Supplementary Note: Computed Sequence Changes in a Nanobody Against an XRE Family Transcriptional Regulator

The target was a bacterial XRE family transcriptional regulator, possibly one domain of the full protein. Members of this family typically bind DNA through a helix-turn-helix fold.

Target sequence: MMTTKISEIISKYRGDKSLRDFATDLSEKMPESISHQTIKNWEEGIKPQYYTILAIFITYDDWRGAFALEILRVLKPELYKPDPIKSA

The site combined helical residues (Tyr50, Tyr51, Leu54, Ala55, Ile58, Thr59 and Leu79) with loop residues (Lys29, Met30, Pro31, Glu32, Gln49 and Lys76). It therefore offered aromatic and aliphatic surface bordered by charge.

The binder was a nanobody, a single antibody domain that binds mainly through three loops, CDR1 to CDR3. Both chains are numbered sequentially, not by an antibody scheme.

Starting binder sequence: QVQLQESGGGLVQPGGSLRLSCAASGLIDSIKLMGWFRQAPGKEREFVAMIIWRVPITDYADSVKGRFTISRDNGKNTVYLQMDSLKPEDTAVYYCAAHHRVRLGGSDYIAKRSWGQGTQVTVSS

Structures and outcomes alike were computed; nothing here was measured. Each variant was built on the running best. Its edits were carried forward if it came out ahead, and dropped otherwise.

1. The first variant placed phenylalanine in place of Leu33 in CDR1, and leucine in place of Arg101 and threonine in place of Tyr109 in CDR3. The result was a predicted gain, and all three edits were carried forward. Leu33 had lain against the target's Tyr51 and Leu54; Phe33 also reached Ala55 and Ile58. Arg101 gave up a salt bridge with the target's Asp61 and hydrogen bonds to the backbone of Ile58 and Thr59, while Thr109 kept only a slight contact with Lys29. The broader aromatic surface at 33 may have outweighed these losses, though the edits were not separated.

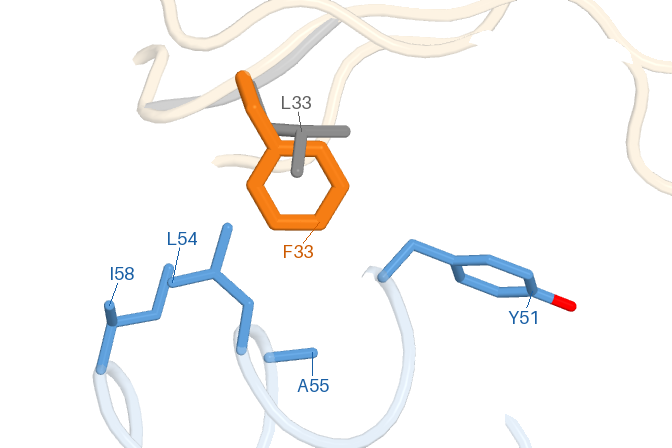
Phenylalanine in place of the binder's Leu33 (old side chain gray, new one orange), with target residues Tyr51, Leu54, Ala55 and Ile58 in blue. Only one of the repeated predictions is pictured each time, with dashes for its possible hydrogen bonds; a bond that most other predictions lack is treated as absent in the text.

2. Two CDR3 edits followed: phenylalanine in place of Leu101 and tryptophan in place of Thr109. The modelled interaction became much weaker. Yet Phe101 packed against the target's Thr59, where Leu101 had made only marginal contact with Ile58 and Thr59. Trp109 packed on Lys29 and Thr59, and its backbone hydrogen-bonded to Lys29. The contacts therefore do not explain the loss.

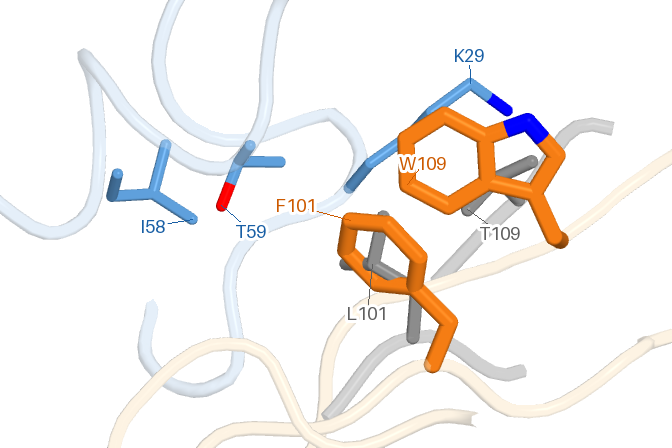
Tryptophan in place of the binder's Thr109 and phenylalanine in place of Leu101, near target residues Lys29, Ile58 and Thr59.

3. Methionine in place of Phe33, arginine in place of Thr109 and proline in place of Ala111 were tried together. The predicted effect was strongly negative, and no binding arrangement emerged that could be trusted. In the running best, Phe33 covered Tyr51, Leu54, Ala55 and Ile58, Thr109 grazed Lys29, and Ala111 packed on Thr59 and shared a backbone-to-backbone hydrogen bond with Lys29. Proline's restricted backbone may have disturbed that last contact, but the trio cannot be untangled.

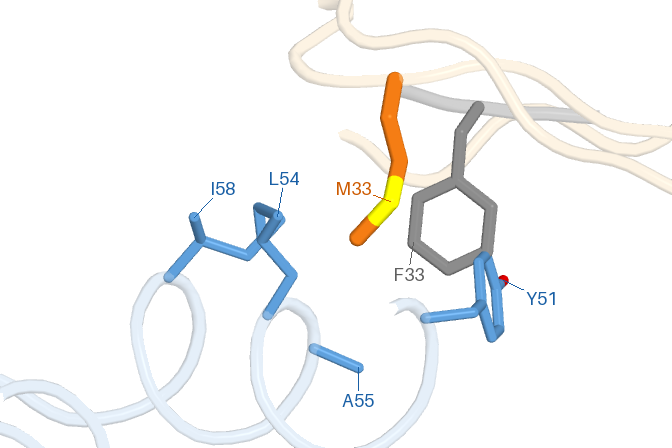
Methionine in place of the binder's Phe33, with target residues Tyr51, Leu54, Ala55 and Ile58.

4. This variant carried leucine in place of Ile110 and aspartate in place of Lys112, both in CDR3. It came out far behind in the prediction, without a dependable placement on the target. Ile110 had packed against the target's Lys29, and Lys112 had only brushed Pro31. The first edit was conservative and the second reversed a charge; the earlier contacts do not show which mattered.

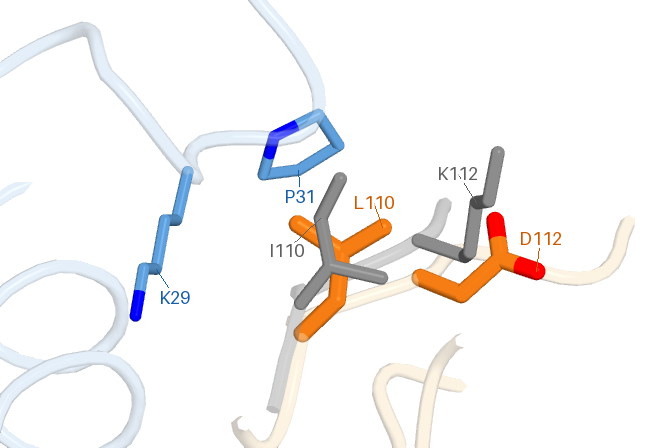
Leucine in place of the binder's Ile110 and aspartate in place of Lys112, with target residues Lys29 and Pro31.

5. Leucine in place of Phe33 was paired with serine in place of Arg113, near the end of CDR3. A large predicted loss resulted. Leu33 kept Tyr51, Leu54 and Ile58 but lost Ala55. Ser113 still met Pro31, but not Tyr51, and the salt bridge from Arg113 to the target's Glu32 was gone. Less aromatic surface at 33 is one plausible contributor; the pairing leaves its share unknown.

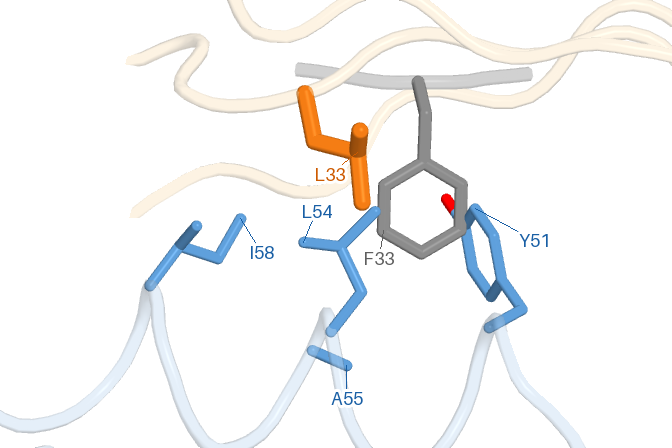
Leucine in place of the binder's Phe33, with target residues Tyr51, Leu54, Ala55 and Ile58.

6. In CDR3, glutamine in place of His99 was combined with arginine in place of Leu101 and tyrosine in place of Thr109, the last two restoring starting residues. The variant fell far behind the running best in the prediction. Gln99 lost Ile58 but hydrogen-bonded to Thr59 and the backbone of Ala55. Arg101 regained its salt bridge with Asp61, and Tyr109 its contacts with Lys29 and Thr59. With so many polar contacts added, the interface offers no clear reason for the decline.

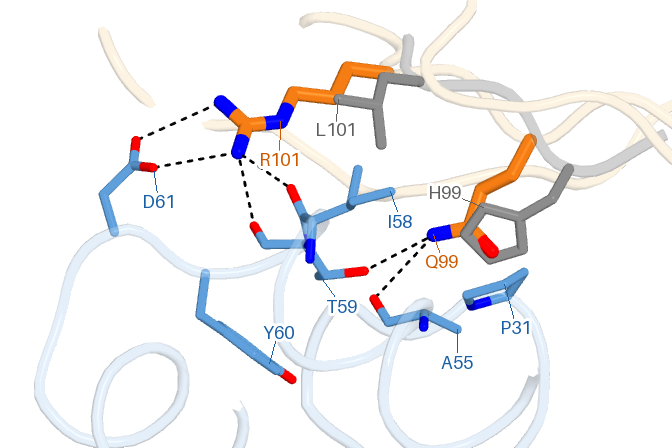
Glutamine in place of the binder's His99 and arginine in place of Leu101, with target residues Pro31, Ala55, Ile58, Thr59, Tyr60 and Asp61.

7. Tyrosine in place of His99 and alanine in place of Arg113 were tested next. The modelled interaction got stronger, and both edits joined the running best. Tyr99 kept Pro31 and Ala55, released Ile58, and formed hydrogen bonds to Thr59 and the backbone of Ala55. Ala113 retained Pro31 but gave up Tyr51 and the salt bridge with Glu32, while Leu101 now packed on Ile58. Tyrosine's mix of aromatic and polar character may suit this mixed patch, although its effect was not isolated.

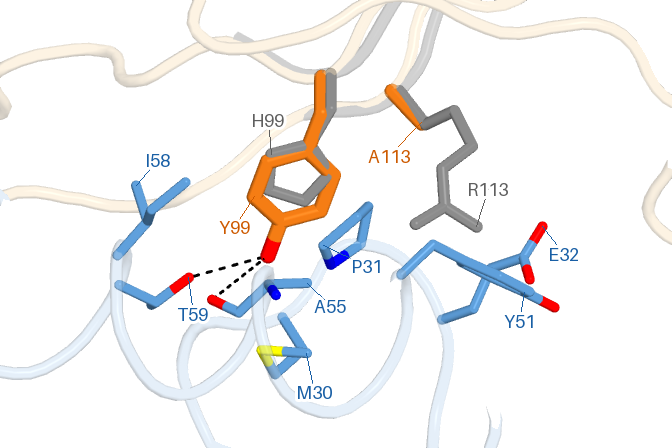
Tyrosine in place of the binder's His99 and alanine in place of Arg113, with target residues Met30, Pro31, Glu32, Tyr51, Ala55, Ile58 and Thr59.

8. Here isoleucine in place of Tyr99 accompanied leucine in place of Ala111. The prediction was much poorer, and the model gave no reliable pose. Tyr99 had packed on Pro31 and Ala55 and hydrogen-bonded to the target; Ala111 had touched Thr59 and paired with Lys29 through the backbone. An isoleucine side chain cannot hydrogen-bond, which may have contributed, but the pair was judged only as a whole.

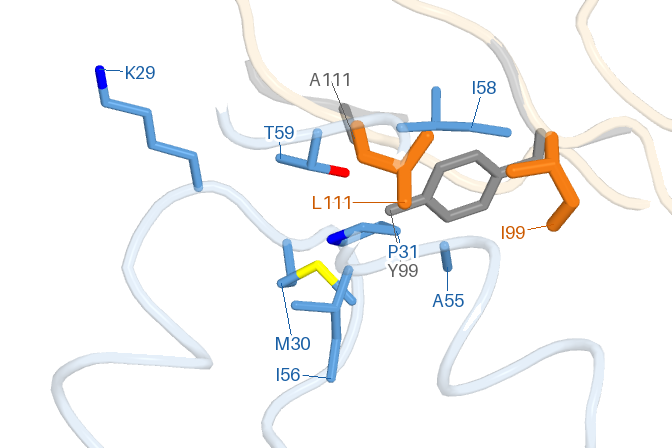
Leucine in place of the binder's Ala111 and isoleucine in place of Tyr99, with target residues Lys29, Met30, Pro31, Ala55, Ile56, Ile58 and Thr59.

9. Tryptophan in place of Met50 in CDR2 was joined to isoleucine in place of Tyr99. Predicted binding dropped sharply, again with no trustworthy arrangement. Met50 had packed among the target's Tyr50, Tyr51 and Leu54, while Tyr99 supplied aromatic and polar contacts around Pro31, Ala55 and Thr59. Tryptophan's bulk at 50 may have been hard to accommodate, though Tyr99 was lost at the same time.

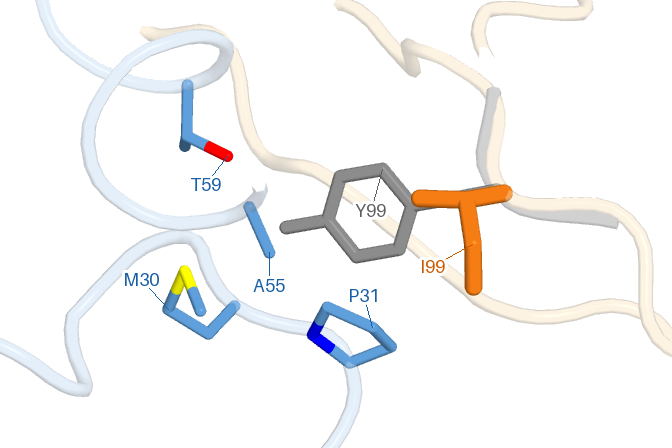
Isoleucine in place of the binder's Tyr99, with target residues Met30, Pro31, Ala55 and Thr59.

10. Valine in place of Ile52 in CDR2 and asparagine in place of Leu101 made up the next variant. Its predicted effect was strongly negative. Val52 only skimmed the target's Leu54, which Ile52 had packed against, and Asn101 had a similarly thin contact with Ile58. A smaller side chain at one position and a polar one at the other plausibly weakened the greasy contact.

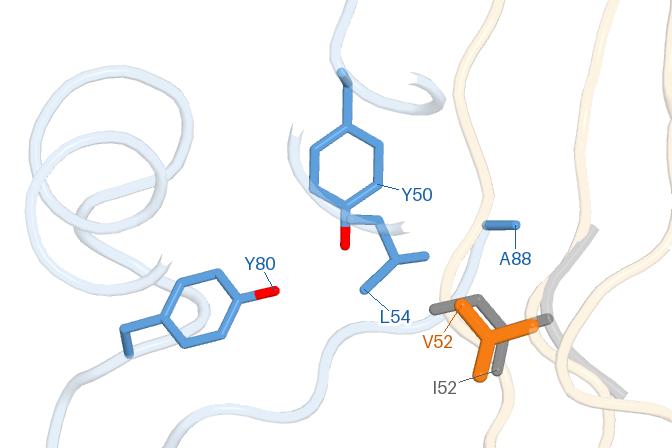
Valine in place of the binder's Ile52, with target residues Tyr50, Leu54, Tyr80 and Ala88.

11. Valine was placed at two positions, in place of Ile57 in CDR2 and in place of Leu101. The variant ended well behind in the prediction. Val57 held Leu79 and added Tyr50, so the visible weakening lay at 101, where contact with Ile58 became marginal even as Tyr99 moved onto that residue. Valine's smaller size may explain the thinner contact at 101, but not necessarily the whole loss.

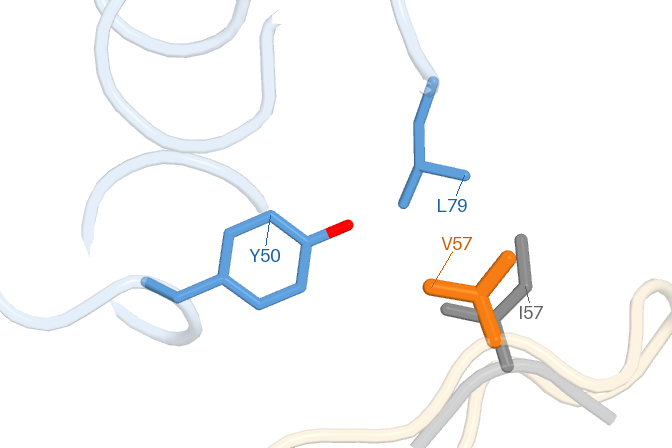
Valine in place of the binder's Ile57, with target residues Tyr50 and Leu79.

12. Leucine in place of Ile57 was tried with leucine in place of Asp108 in CDR3. A severe predicted loss followed. Leu57 still packed on the target's Leu79, but Leu108 had no stable contact where Asp108 had formed a salt bridge with Lys29. Removing a negative charge opposite that lysine is a reasonable, though unisolated, explanation.

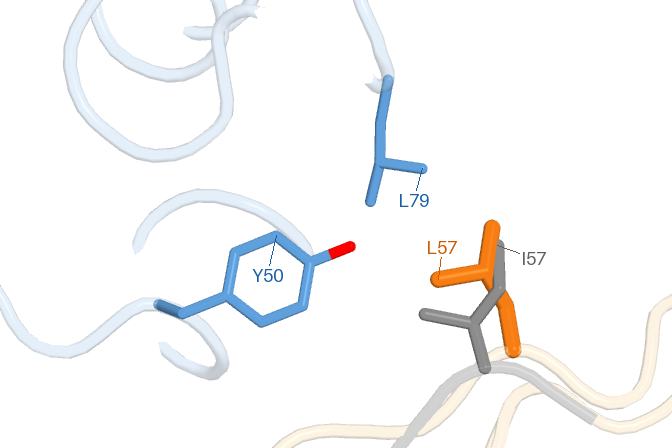
Leucine in place of the binder's Ile57, with target residues Tyr50 and Leu79.

13. This variant combined lysine in place of Arg54 in CDR2, phenylalanine in place of Leu101 and proline in place of Asp108. The modelled interaction weakened greatly. Residue 54 had no steady target contact before or after, and Phe101 still packed on Ile58. Pro108 lost the salt bridge with Lys29, and Ile110 and Ala111 lost their contacts with that lysine too. The missing negative charge may again have contributed.

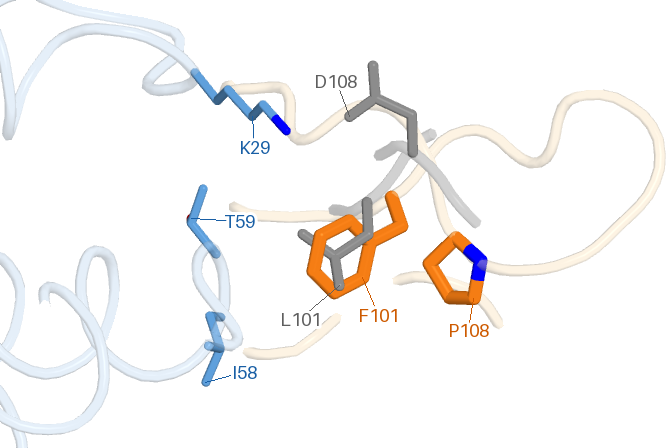
Phenylalanine in place of the binder's Leu101 and proline in place of Asp108, with target residues Lys29, Ile58 and Thr59.

14. Lysine in place of Met50 and methionine in place of Ile52 changed two neighbouring CDR2 contacts. The variant was far behind in the prediction, and its pose could not be relied on. Met50 had packed on Tyr50, Tyr51 and Leu54, and Ile52 on Leu54. A charged lysine would be expected to fit poorly against this largely nonpolar patch, but the second edit remains entangled with it.

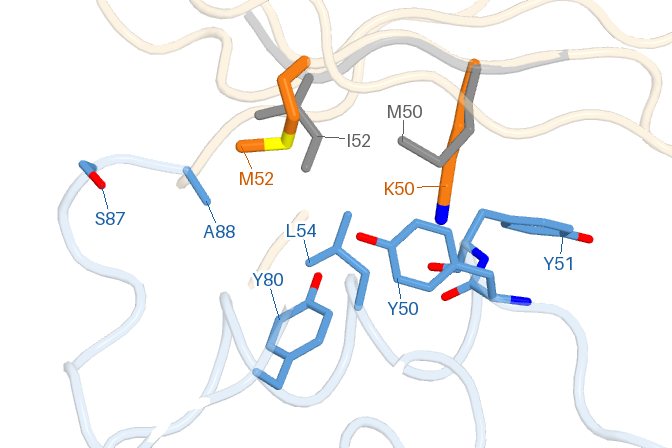
Lysine in place of the binder's Met50 and methionine in place of Ile52, with target residues Tyr50, Tyr51, Leu54, Tyr80, Ser87 and Ala88.

15. Tryptophan in place of Tyr99 and isoleucine in place of Leu101 were introduced together. The outcome was a predicted loss, plain rather than large. Ile101 kept its packing on Ile58. Trp99 met Tyr51 but gave up Pro31, Ala55 and the hydrogen bonds around Thr59. Its larger ring system may have fitted less well, though the evidence covers only the pair.

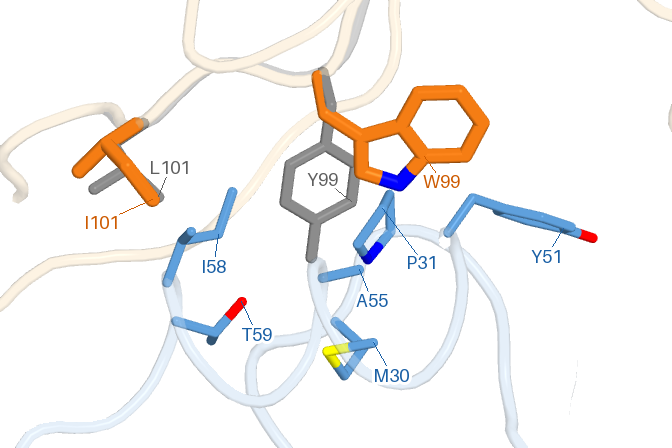
Tryptophan in place of the binder's Tyr99 and isoleucine in place of Leu101, with target residues Met30, Pro31, Tyr51, Ala55, Ile58 and Thr59.

16. Methionine in place of Phe33 was combined with glycine in place of Ala111. Predicted binding deteriorated markedly, and the binder shifted on the target. Met33 held only Ile58 of the four residues Phe33 had covered. Gly111 kept the backbone pairing with Lys29 but lost Thr59, and a salt bridge from framework Arg45 to Glu32 disappeared. Reduced side-chain surface at both positions may have loosened the fit.

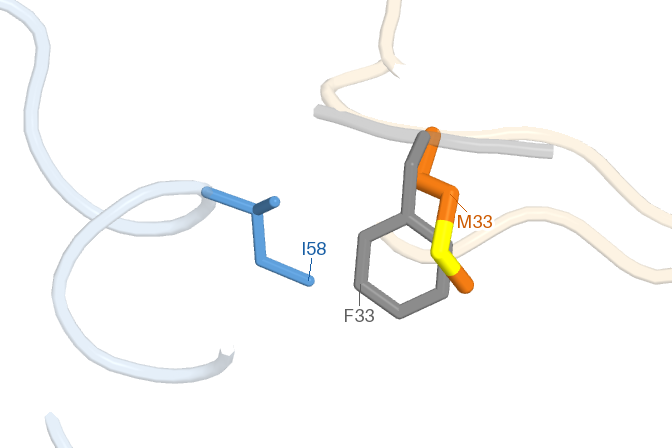
Methionine in place of the binder's Phe33, with target residue Ile58.

17. Alanine in place of Tyr99 and glycine in place of Asp108 shortened two CDR3 side chains. The predicted effect was heavily negative, with no credible binding pose. The edits removed an aromatic, hydrogen-bonding side chain near Pro31, Ala55 and Thr59, and the acid paired with Lys29. Losing both kinds of interaction offers a plausible joint reason.

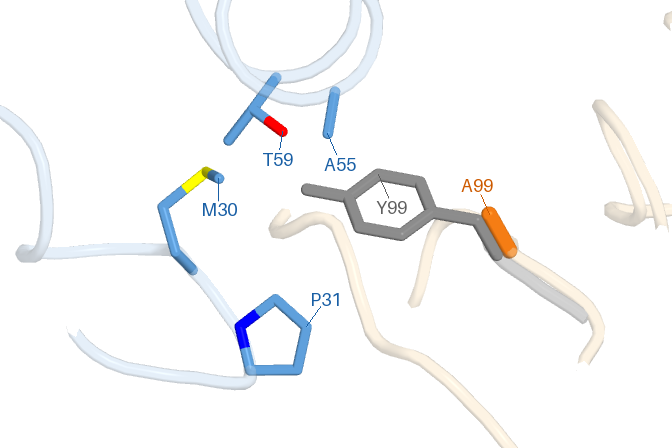
Alanine in place of the binder's Tyr99, with target residues Met30, Pro31, Ala55 and Thr59.

18. Isoleucine in place of Met34 in CDR1 was paired with leucine in place of Ala111. This variant came out ahead in the prediction, and both edits were carried forward. Residue 34 had no steady target contact either way. Leu111 kept the backbone pairing with Lys29 and packed on Pro31 and Ala55 as well as Thr59; Tyr99 turned to Tyr51, losing Ala55 and its hydrogen bonds. Leucine's larger nonpolar surface is a likely contributor, but any effect of Ile34 was not isolated.

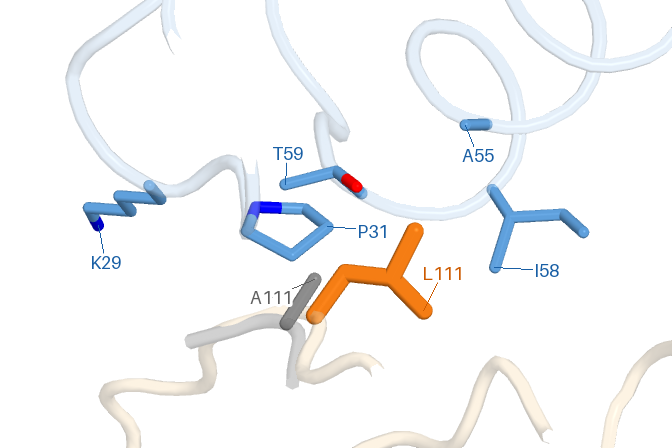
Leucine in place of the binder's Ala111, with target residues Lys29, Pro31, Ala55, Ile58 and Thr59.

19. Glutamate in place of Asp59 in CDR2 was tested with tryptophan in place of Leu111. The predicted loss was large, and the pose was not dependable. Asp59 had packed on Tyr50 and formed a salt bridge with Lys76, while Leu111 had covered Pro31, Ala55 and Thr59. Glutamate preserves the charge but is longer, and tryptophan is much bulkier than leucine; either size change could have disturbed the fit.

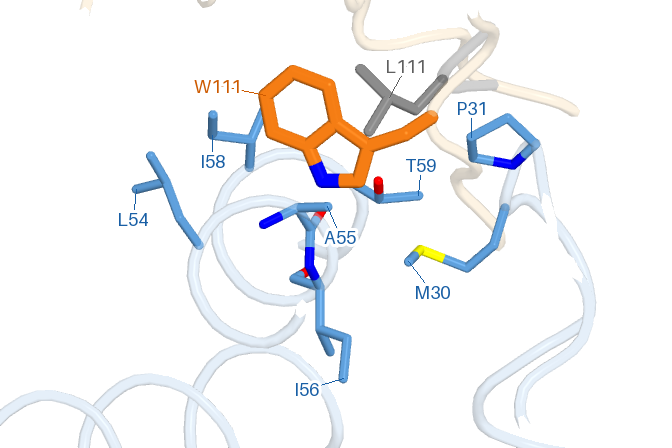
Tryptophan in place of the binder's Leu111, with target residues Met30, Pro31, Leu54, Ala55, Ile56, Ile58 and Thr59.

The overall best was therefore the design with Ile34 and Leu111, built on Phe33, Tyr99, Leu101, Thr109 and Ala113. It was predicted to be far better than the starting binder.

Final binder sequence: QVQLQESGGGLVQPGGSLRLSCAASGLIDSIKFIGWFRQAPGKEREFVAMIIWRVPITDYADSVKGRFTISRDNGKNTVYLQMDSLKPEDTAVYYCAAYHLVRLGGSDTILKASWGQGTQVTVSS

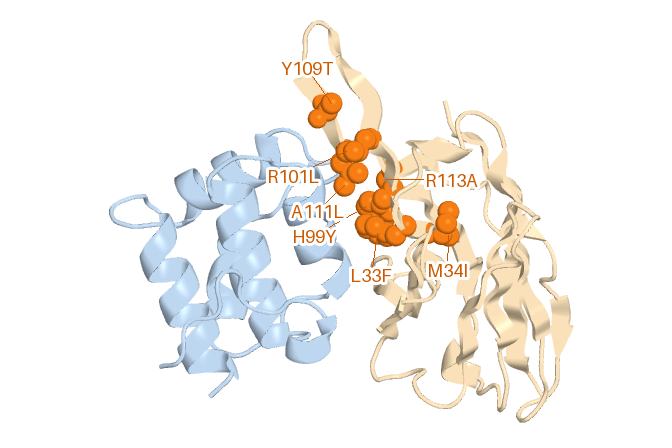
The whole final complex, with the target in pale blue, the binder in pale orange and the side chains that differ from the start as orange spheres.

What the predictions favored was a nonpolar centre with charge pairing at its edges. Phe33 covered Tyr51, Leu54, Ala55 and Ile58; leucine and methionine there appeared only in weaker combinations. Met50 and Ile52 served the neighbouring tyrosine and leucine surface, and Ile57 met Leu79. Replacements at these CDR2 positions all belonged to losing pairs, so their individual costs remain uncertain.

In CDR3, the predictions favored tyrosine at 99, leucine at 101 and leucine at 111. Tyr99's hydrogen bonds were not indispensable, since the final design lost them while gaining packing elsewhere. At 111, a medium-sized nonpolar side chain looked best: proline, glycine and tryptophan all occurred in losing variants, and leucine itself failed when Tyr99 was also replaced. Small residues at 109 and 113 were compatible with the best design, even at the cost of earlier contacts.

At the edges, the favored choices were acids: Asp108 facing Lys29 and Asp59 facing Lys76. Framework Arg45 complemented Glu32. The predictions advise against removing Asp108, placing charge at 50, or assuming that more contacts mean better binding. Because edits were tested in combination, these are preferences to test singly, not settled rules.